Fitting a minibinder to the strands and loops of a DUF306 protein

An exposed stretch of protein backbone offers hydrogen bonds, but water already satisfies them, and a binder has to offer something better. This site, on a DUF306 domain-containing protein from Fibrisoma, posed that problem on a surface of strands and loops where nonpolar side chains lay among charges of both signs. All structures and effects on binding described here were computed, and none was measured.

The target sequence, possibly one domain of the protein, was: MIRIVTMIALALTFLACEPKQEEAVPAYIDKLTGEWQLVDPSSPYVVTLRIGERIPSGYALSGSAPVNTYLGTVADPGLIFTSEKFPFLVRDLANTEIAGPAEAMQVEQSYFVNLRAAYRYELTNQNRLRLYYRAAPEGVYVYERK

The starting 64-residue minibinder was: NMSSEEIVEELRKELEEMIEEYNEEYPDIPFRVVKDPDSDSPYSYLSAIIMIKLFIKEVKEKQQ

Predicted starting complex, target first:
Amino acid sequence: MIRIVTMIALALTFLACEPKQEEAVPAYIDKLTGEWQLVDPSSPYVVTLRIGERIPSGYALSGSAPVNTYLGTVADPGLIFTSEKFPFLVRDLANTEIAGPAEAMQVEQSYFVNLRAAYRYELTNQNRLRLYYRAAPEGVYVYERK
Amino acid sequence: NMSSEEIVEELRKELEEMIEEYNEEYPDIPFRVVKDPDSDSPYSYLSAIIMIKLFIKEVKEKQQ
């Protein structure tokens, strides 16, 4: 009887005290798949973000900036060493280089700078995505699902 | 018998050649890629190649 209680207590101690170095929470990036439109900040331009299928280094990223189209990779969150619960890291961002009006080009350049500085996201009600970035200044893009 | 570094170098050459050929064929819509310094793995180059091949295919289908 004492040995059984001791064995149960030791087992509970192992379960309770077993150190697990929590990896970053598995990405729910697959819940972000689909097409999104930027709604905040508001602007006269249609800016879109699409999160597509899995590719070897993460998830396909693409969209339309004010003048140019872009593509890149959202890094696999399972491979990111971070304290963020919902990390979002853009890698290898590429874009077309069509010339446009100066105002549109300035908005676009800020968008690419900020998108490259993204570090986490929040998904609200599955149709509203907040993308947080650490540029100068820091901020947030808010998208709605199309 | 290729090392990891040799594989990355071959993929980098393929990516660069794809972009150069595209930019020569479509000079009015040139394409720019910014490779991140910490994205220097076979997986990251392969992903970039896949994405750009799909993009080029779409451009060619619209121009043809």

The binder's first strand and its flanking loops ran along target residues R91 to I98, while its second helix lay against target I55, P56, S57, A60 and L71. A script chose the swaps, and each candidate was compared with the baseline, the best design up to that point. Swaps always refer to binder residues.

The first candidate was F31S, in the binder's strand, where phenylalanine packed against target L71, A94, N95 and T96. Predicted affinity decreased sharply. The model could no longer place the binder with confidence, probably because a small, polar serine could not cover the surface that the ring had buried.

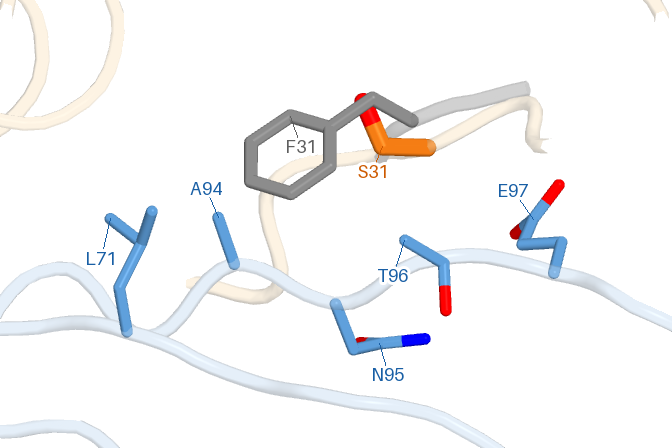
F31S is shown near target L71, A94, N95 and T96, with the old side chain gray, the new one orange and target residues blue. Throughout, dashed lines are the polar contacts of just the one model drawn; the description keeps to bonds found in a majority of the models.

S44R changed a serine in the second helix that only grazed target S57 and D92. By the model, this candidate was far less likely to bind, and it had no dependable pose. Arginine might have paired with D92, but it may have been too bulky for the space; a residue with little contact does not necessarily have room to grow.

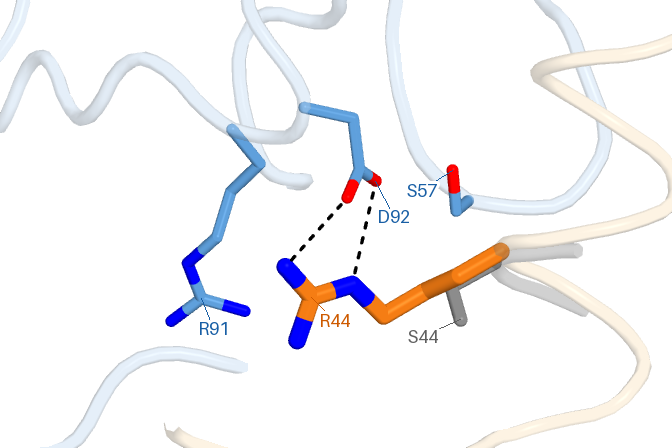
S44R is shown with target S57, R91 and D92.

Next came V34R, in the loop after the strand, where valine made a backbone hydrogen bond with target L93. Predicted affinity increased, and this became the baseline. The bond survived, and the arginine lay near target R116, while binder R32 was no longer close to that like charge. Trading one potential repulsion for another does not readily explain the gain.

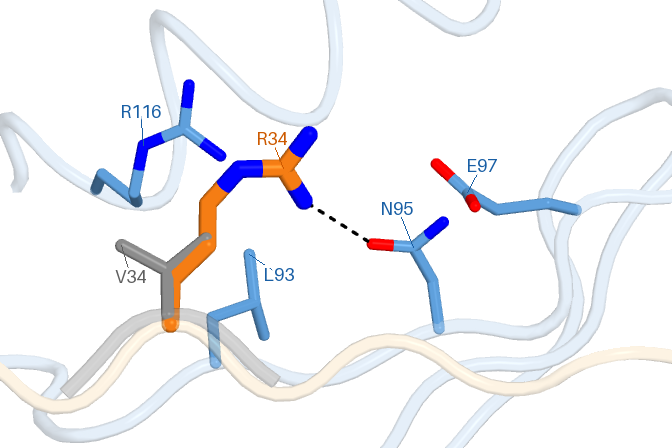
V34R is shown with target L93 and R116, the old binder laid onto the new pose.

In the second helix, M51L replaced a methionine resting on target I55, A60 and L71. The candidate was more likely to bind, by the model, and the swap was carried forward. Leucine kept those contacts and also reached G72. Its branched, less flexible side chain probably fitted this nonpolar patch more snugly.

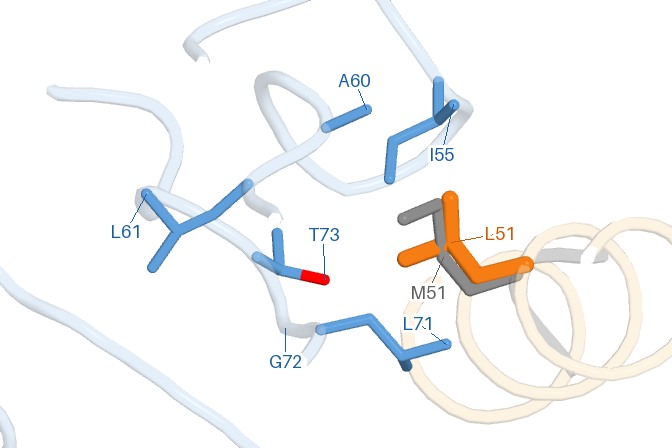
M51L is shown among target I55, A60, L71 and G72.

K35M altered a loop lysine that packed on target D92 and formed a salt bridge with it. The result was a large decrease in predicted affinity. The binder adopted a different pose, with methionine merely brushing L93, A94 and R116. In this baseline, the charge pair may have helped hold the binder in position.

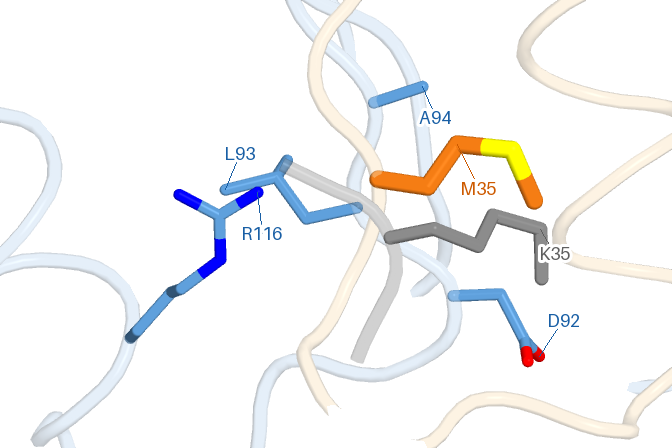
K35M is shown with target D92, L93, A94 and R116.

Just before the strand, P30S replaced a proline that lay against target E97 and shared a backbone hydrogen bond with it. The model made this candidate less likely to bind. Serine retained the bond but lost the packing, and it may also have loosened a loop that proline's ring had restrained.

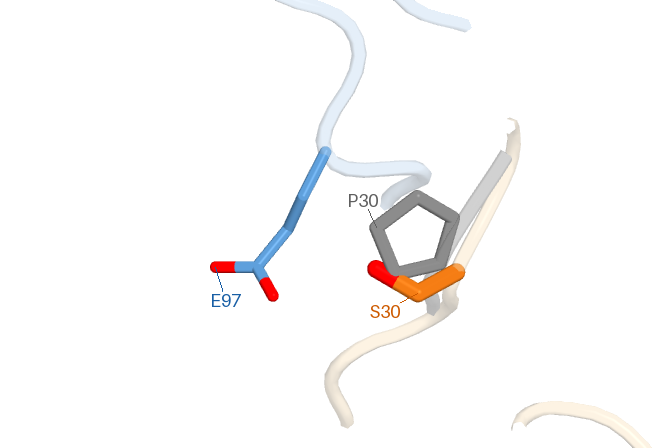
P30S is shown beside target E97.

D38N+L51I+F55N combined loop and helix swaps. Binder D38 had a salt bridge to target R91, L51 sat on I55, A60, L71 and G72, and F55 covered L71 and T96. Predicted affinity fell steeply, with no reliable pose remaining. The lost charge, the altered branching and the missing ring could each have contributed.

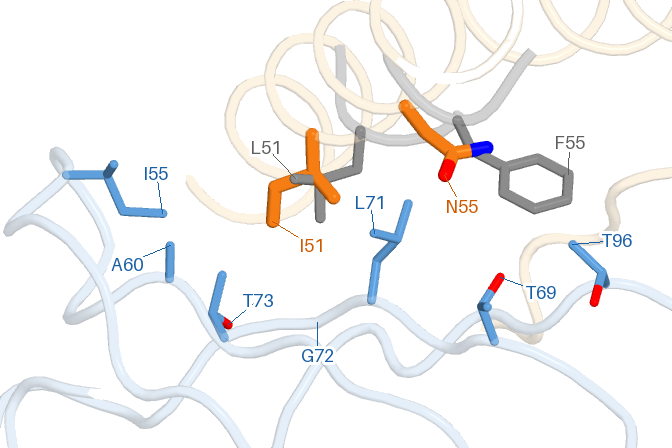
L51I and F55N are shown with target I55, A60, L71, G72 and T96.

In I29T+Y43I+L51K, the original loop isoleucine touched target I98, the helix tyrosine lay on P56 and S57, and the leucine occupied the patch around L71. This candidate was much less likely to bind, by the model, and its placement was uncertain. Burying lysine's charge on a nonpolar patch is usually costly, although that swap was not tested alone.

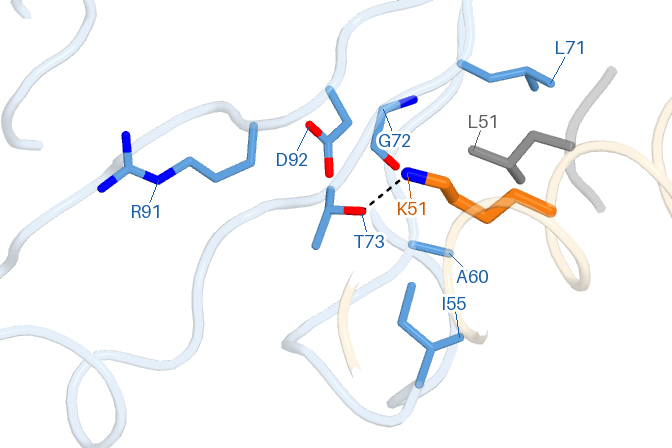
L51K is shown with target I55, A60, L71 and G72.

R32L+R34Y+S39R covered the strand and the following loop. Binder R32 made a backbone bond with target N95 and packed on E97, R34 bonded to L93's backbone and lay near R116, and S39 hydrogen-bonded to D92. A large drop in predicted affinity followed. The backbone bonds persisted and tyrosine packed on R116, but R39 lost the D92 bond and pressed against R91. That meeting of positive charges was a plausible, unproven cause.

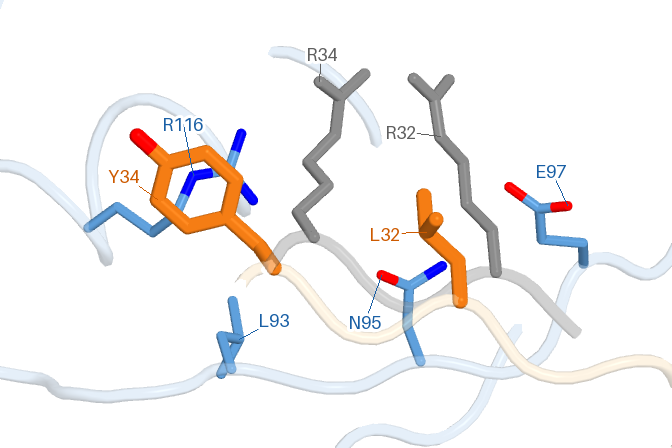
R34Y and R32L are shown with target L93, N95, E97 and R116.

K35M+Y43D+L54K changed the lysine paired with target D92, the tyrosine on P56 and S57, and a helix leucine with no consistent target contact. Predicted affinity increased, and all three swaps entered the baseline. M35 packed on D92, D43 still touched P56 and S57, and K54 formed a salt bridge with E53 despite lying near R50. Binder D36 also gained a salt bridge to R91, while R34 lost its backbone bond to L93.

The new charge pairs may have offset the one lost at position 35, but no single swap could take the credit. K35M had fared badly alone, so its effect evidently depended on the rest of the binder.

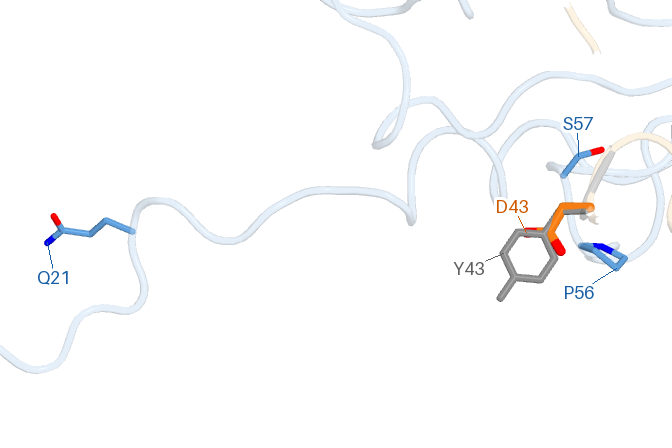
Y43D is shown beside target P56 and S57.

D38E lengthened the loop aspartate paired with target R91. Predicted affinity was essentially unchanged, and the baseline stood. Glutamate made only glancing contact with R91, and binder D36 and S39 lost their polar links to it as well. Those links may have counted for little, since water competes well for exposed charges.

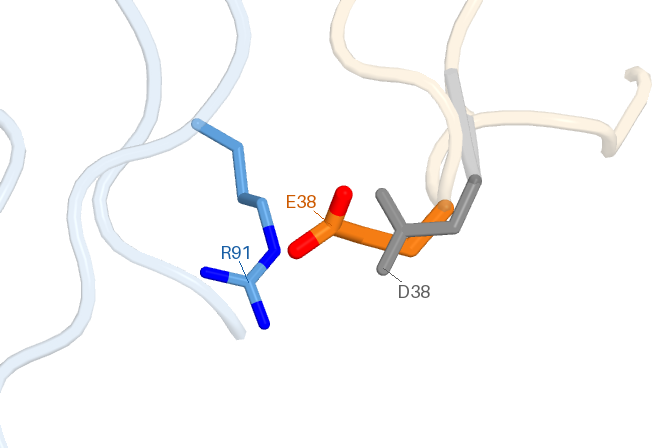
D38E is shown near target R91.

In the same loop, D36Y replaced an aspartate that paired with target R91 and hydrogen-bonded to D92 through both its backbone and its side chain. By the model, binding became far less likely. Tyrosine packed on R91 and bonded to R116's backbone, and binder R34 regained its L93 bond, but the D92 bonds from position 36 vanished, as did S39's bond to R91. Since links to R91 had just proved expendable, losing the D92 bonds was the likelier cause.

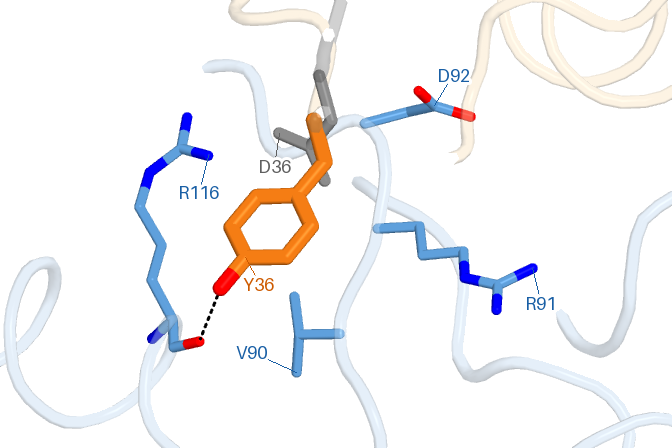
D36Y is shown with target R91, D92 and R116.

R32S shortened the strand arginine, which had a backbone bond to target N95 and both packing and a salt bridge with E97. The candidate was about as likely to bind as the baseline, by the model, and was not kept. Serine preserved the backbone bond and packing and hydrogen-bonded to E97, while binder R34 recovered its L93 bond. These apparently made up for the salt bridge.

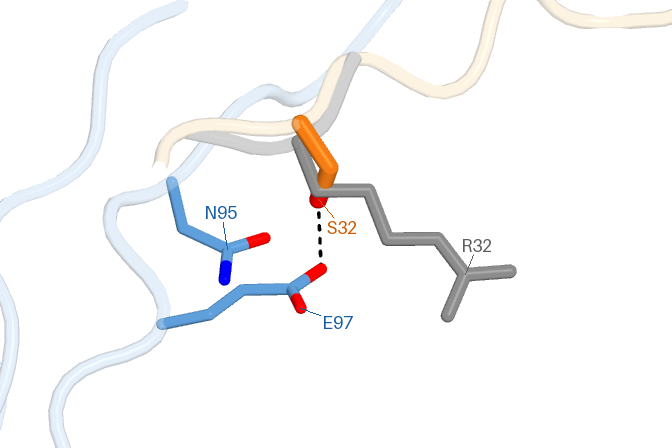
R32S is shown with target N95 and E97, the old binder laid onto the new pose.

R34Q neutralized the loop arginine lying near target R116. Predicted affinity held about level, leaving the baseline in place. Glutamine only skimmed D92 and L93, and binder R32 lost its salt bridge to E97. Positive charge at position 34 thus seemed unnecessary in this baseline.

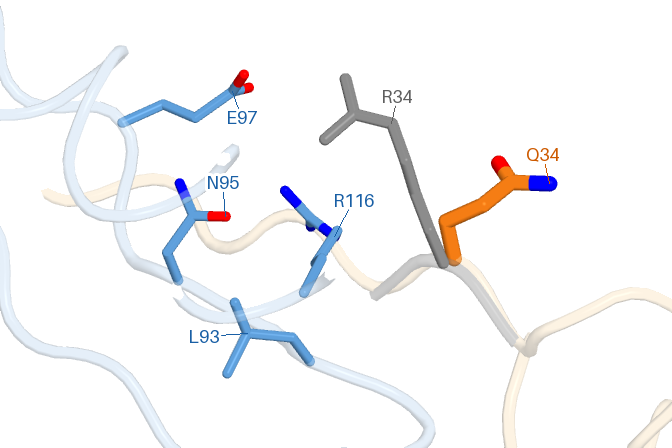
R34Q is shown with target L93, E97 and R116.

F31W+V33L+D36E enlarged the phenylalanine on target L71 and A94 to T96, the strand valine on A94, and the aspartate linked to R91 and D92. Predicted affinity decreased greatly. Tryptophan reached on to T69 and Y70, and leucine stayed on A94, but binder L51 lost L71 and F55 lost T96. E36 lacked both the R91 salt bridge and the side-chain bond to D92's backbone. The larger ring may have crowded the helix, although the loop change could also account for the decrease.

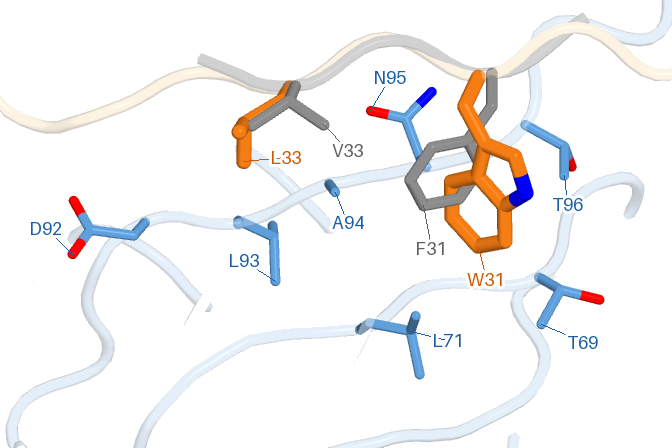
F31W and V33L are shown with target T69, L71, A94, N95 and T96.

P30V+F31Q+D43M replaced the proline against target E97, the phenylalanine on L71 and A94 to T96, and the helix aspartate on P56 and S57. The model rated this candidate far less likely to bind and found no convincing pose. That echoed F31S and suggested that the missing ring mattered, though the other swaps may have added to the loss.

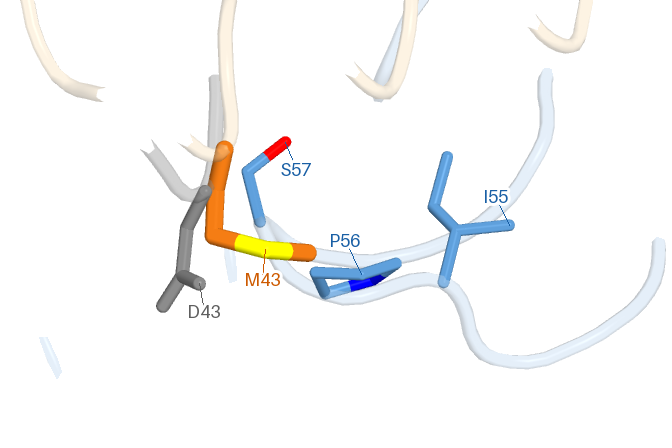
D43M is shown with target I55, P56 and S57, the variant laid onto the earlier design's pose.

S47N changed a helix serine that packed on target I55 and hydrogen-bonded to both the backbone and side chain of S57. Predicted affinity decreased. Asparagine touched I55 and P56 but made neither bond; binder D43 also lost contact with S57, while I52 gained one with L71. The short hydroxyl probably suited this loop's geometry better than the longer amide.

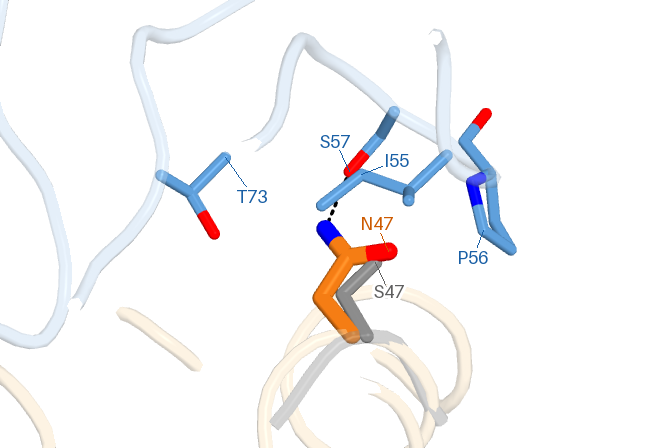
S47N is shown with target I55, P56 and S57.

D36Q+S44K+I50F altered the aspartate linked to target R91 and D92, the serine at the edge of S57 and D92, and a helix isoleucine on P56. Binding was much less likely, by the model. Q36 kept its backbone bond but lost the aspartate's side-chain links, K44 touched D92 without a salt bridge, and F50 lay on E53 and I55 instead of P56. Binder S39 lost its bonds to R91 and D92, and D43 left S57. Disruption of the loop's hydrogen bonds was one likely contributor.

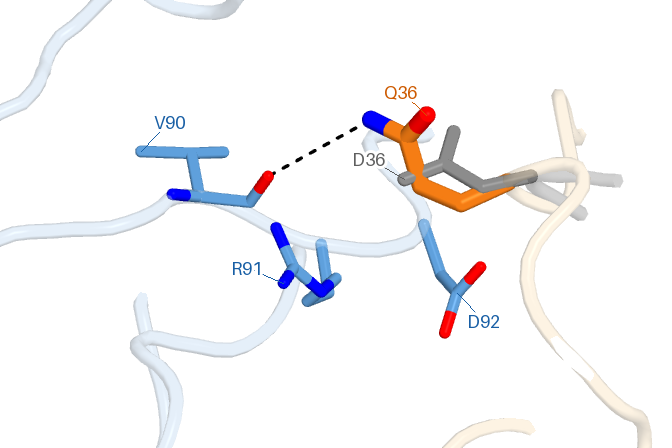
D36Q is shown with target V90, R91 and D92.

D36E+L51F+K54E changed that same aspartate, the leucine on target I55, A60, L71 and G72, and the lysine paired with E53. Predicted affinity went down. E36 again lost the aspartate's side-chain links, F51 retained only L71 and G72, and E54 had no lasting target contact. Binder R32 also lost its salt bridge to E97. Any of these losses could have mattered.

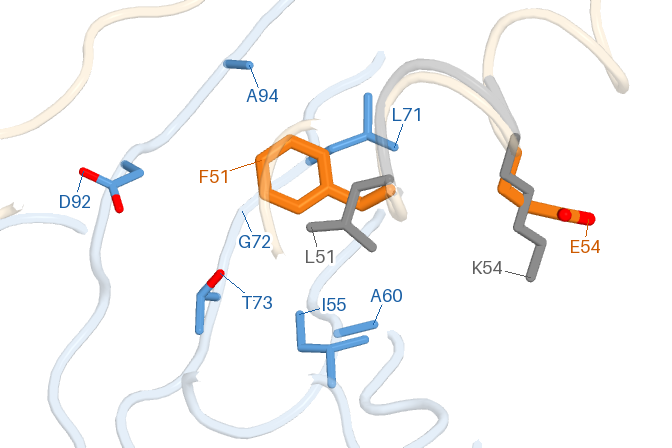
L51F and K54E are shown with target I55, A60, L71 and G72.

The best design overall was therefore the baseline carrying V34R+K35M+Y43D+M51L+L54K. Its modelled interface was confident, and its predicted affinity was far higher than that of the start.

Its sequence was: NMSSEEIVEELRKELEEMIEEYNEEYPDIPFRVRMDPDSDSPDSYLSAIILIKKFIKEVKEKQQ

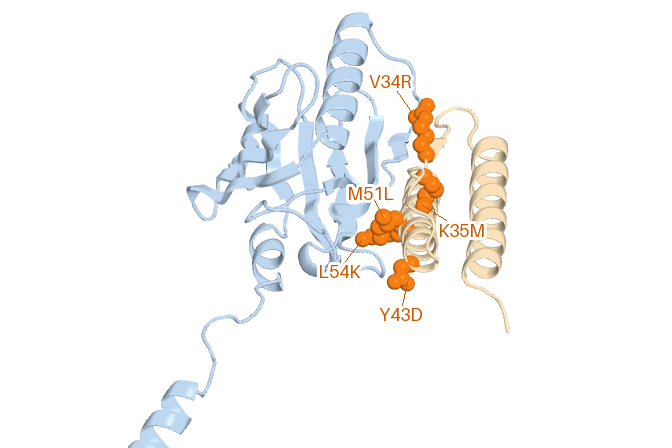
The final complex is shown with the target pale blue, the binder pale orange and side chains that differ from the start as orange spheres.

The predictions favored a binder whose strand and adjoining loop made backbone bonds to target N95 and E97, with nonpolar packing alongside. That meant phenylalanine at binder position 31 over L71 and A94 to T96, proline at 30 against E97, and leucine at 51 on I55, A60, L71 and G72. Phenylalanine at 55 completed the patch, though it was never changed alone. On the polar side, the model preferred short side chains that could reach the target's backbone: aspartate at 36 for D92 and serine at 47 for S57. Lysine at 54, facing E53, was favored only as part of a combination with methionine at 35 and aspartate at 43.

Positions 32, 34 and 38 tolerated the single polar substitutions tried in the final baseline. The predictions argued against a small polar residue at 31, a long basic one at 44, and longer side chains at 36 or 47. With less certainty, because the swaps came in groups, they also disfavored charge or extra bulk at 51 and an arginine at 39 facing target R91.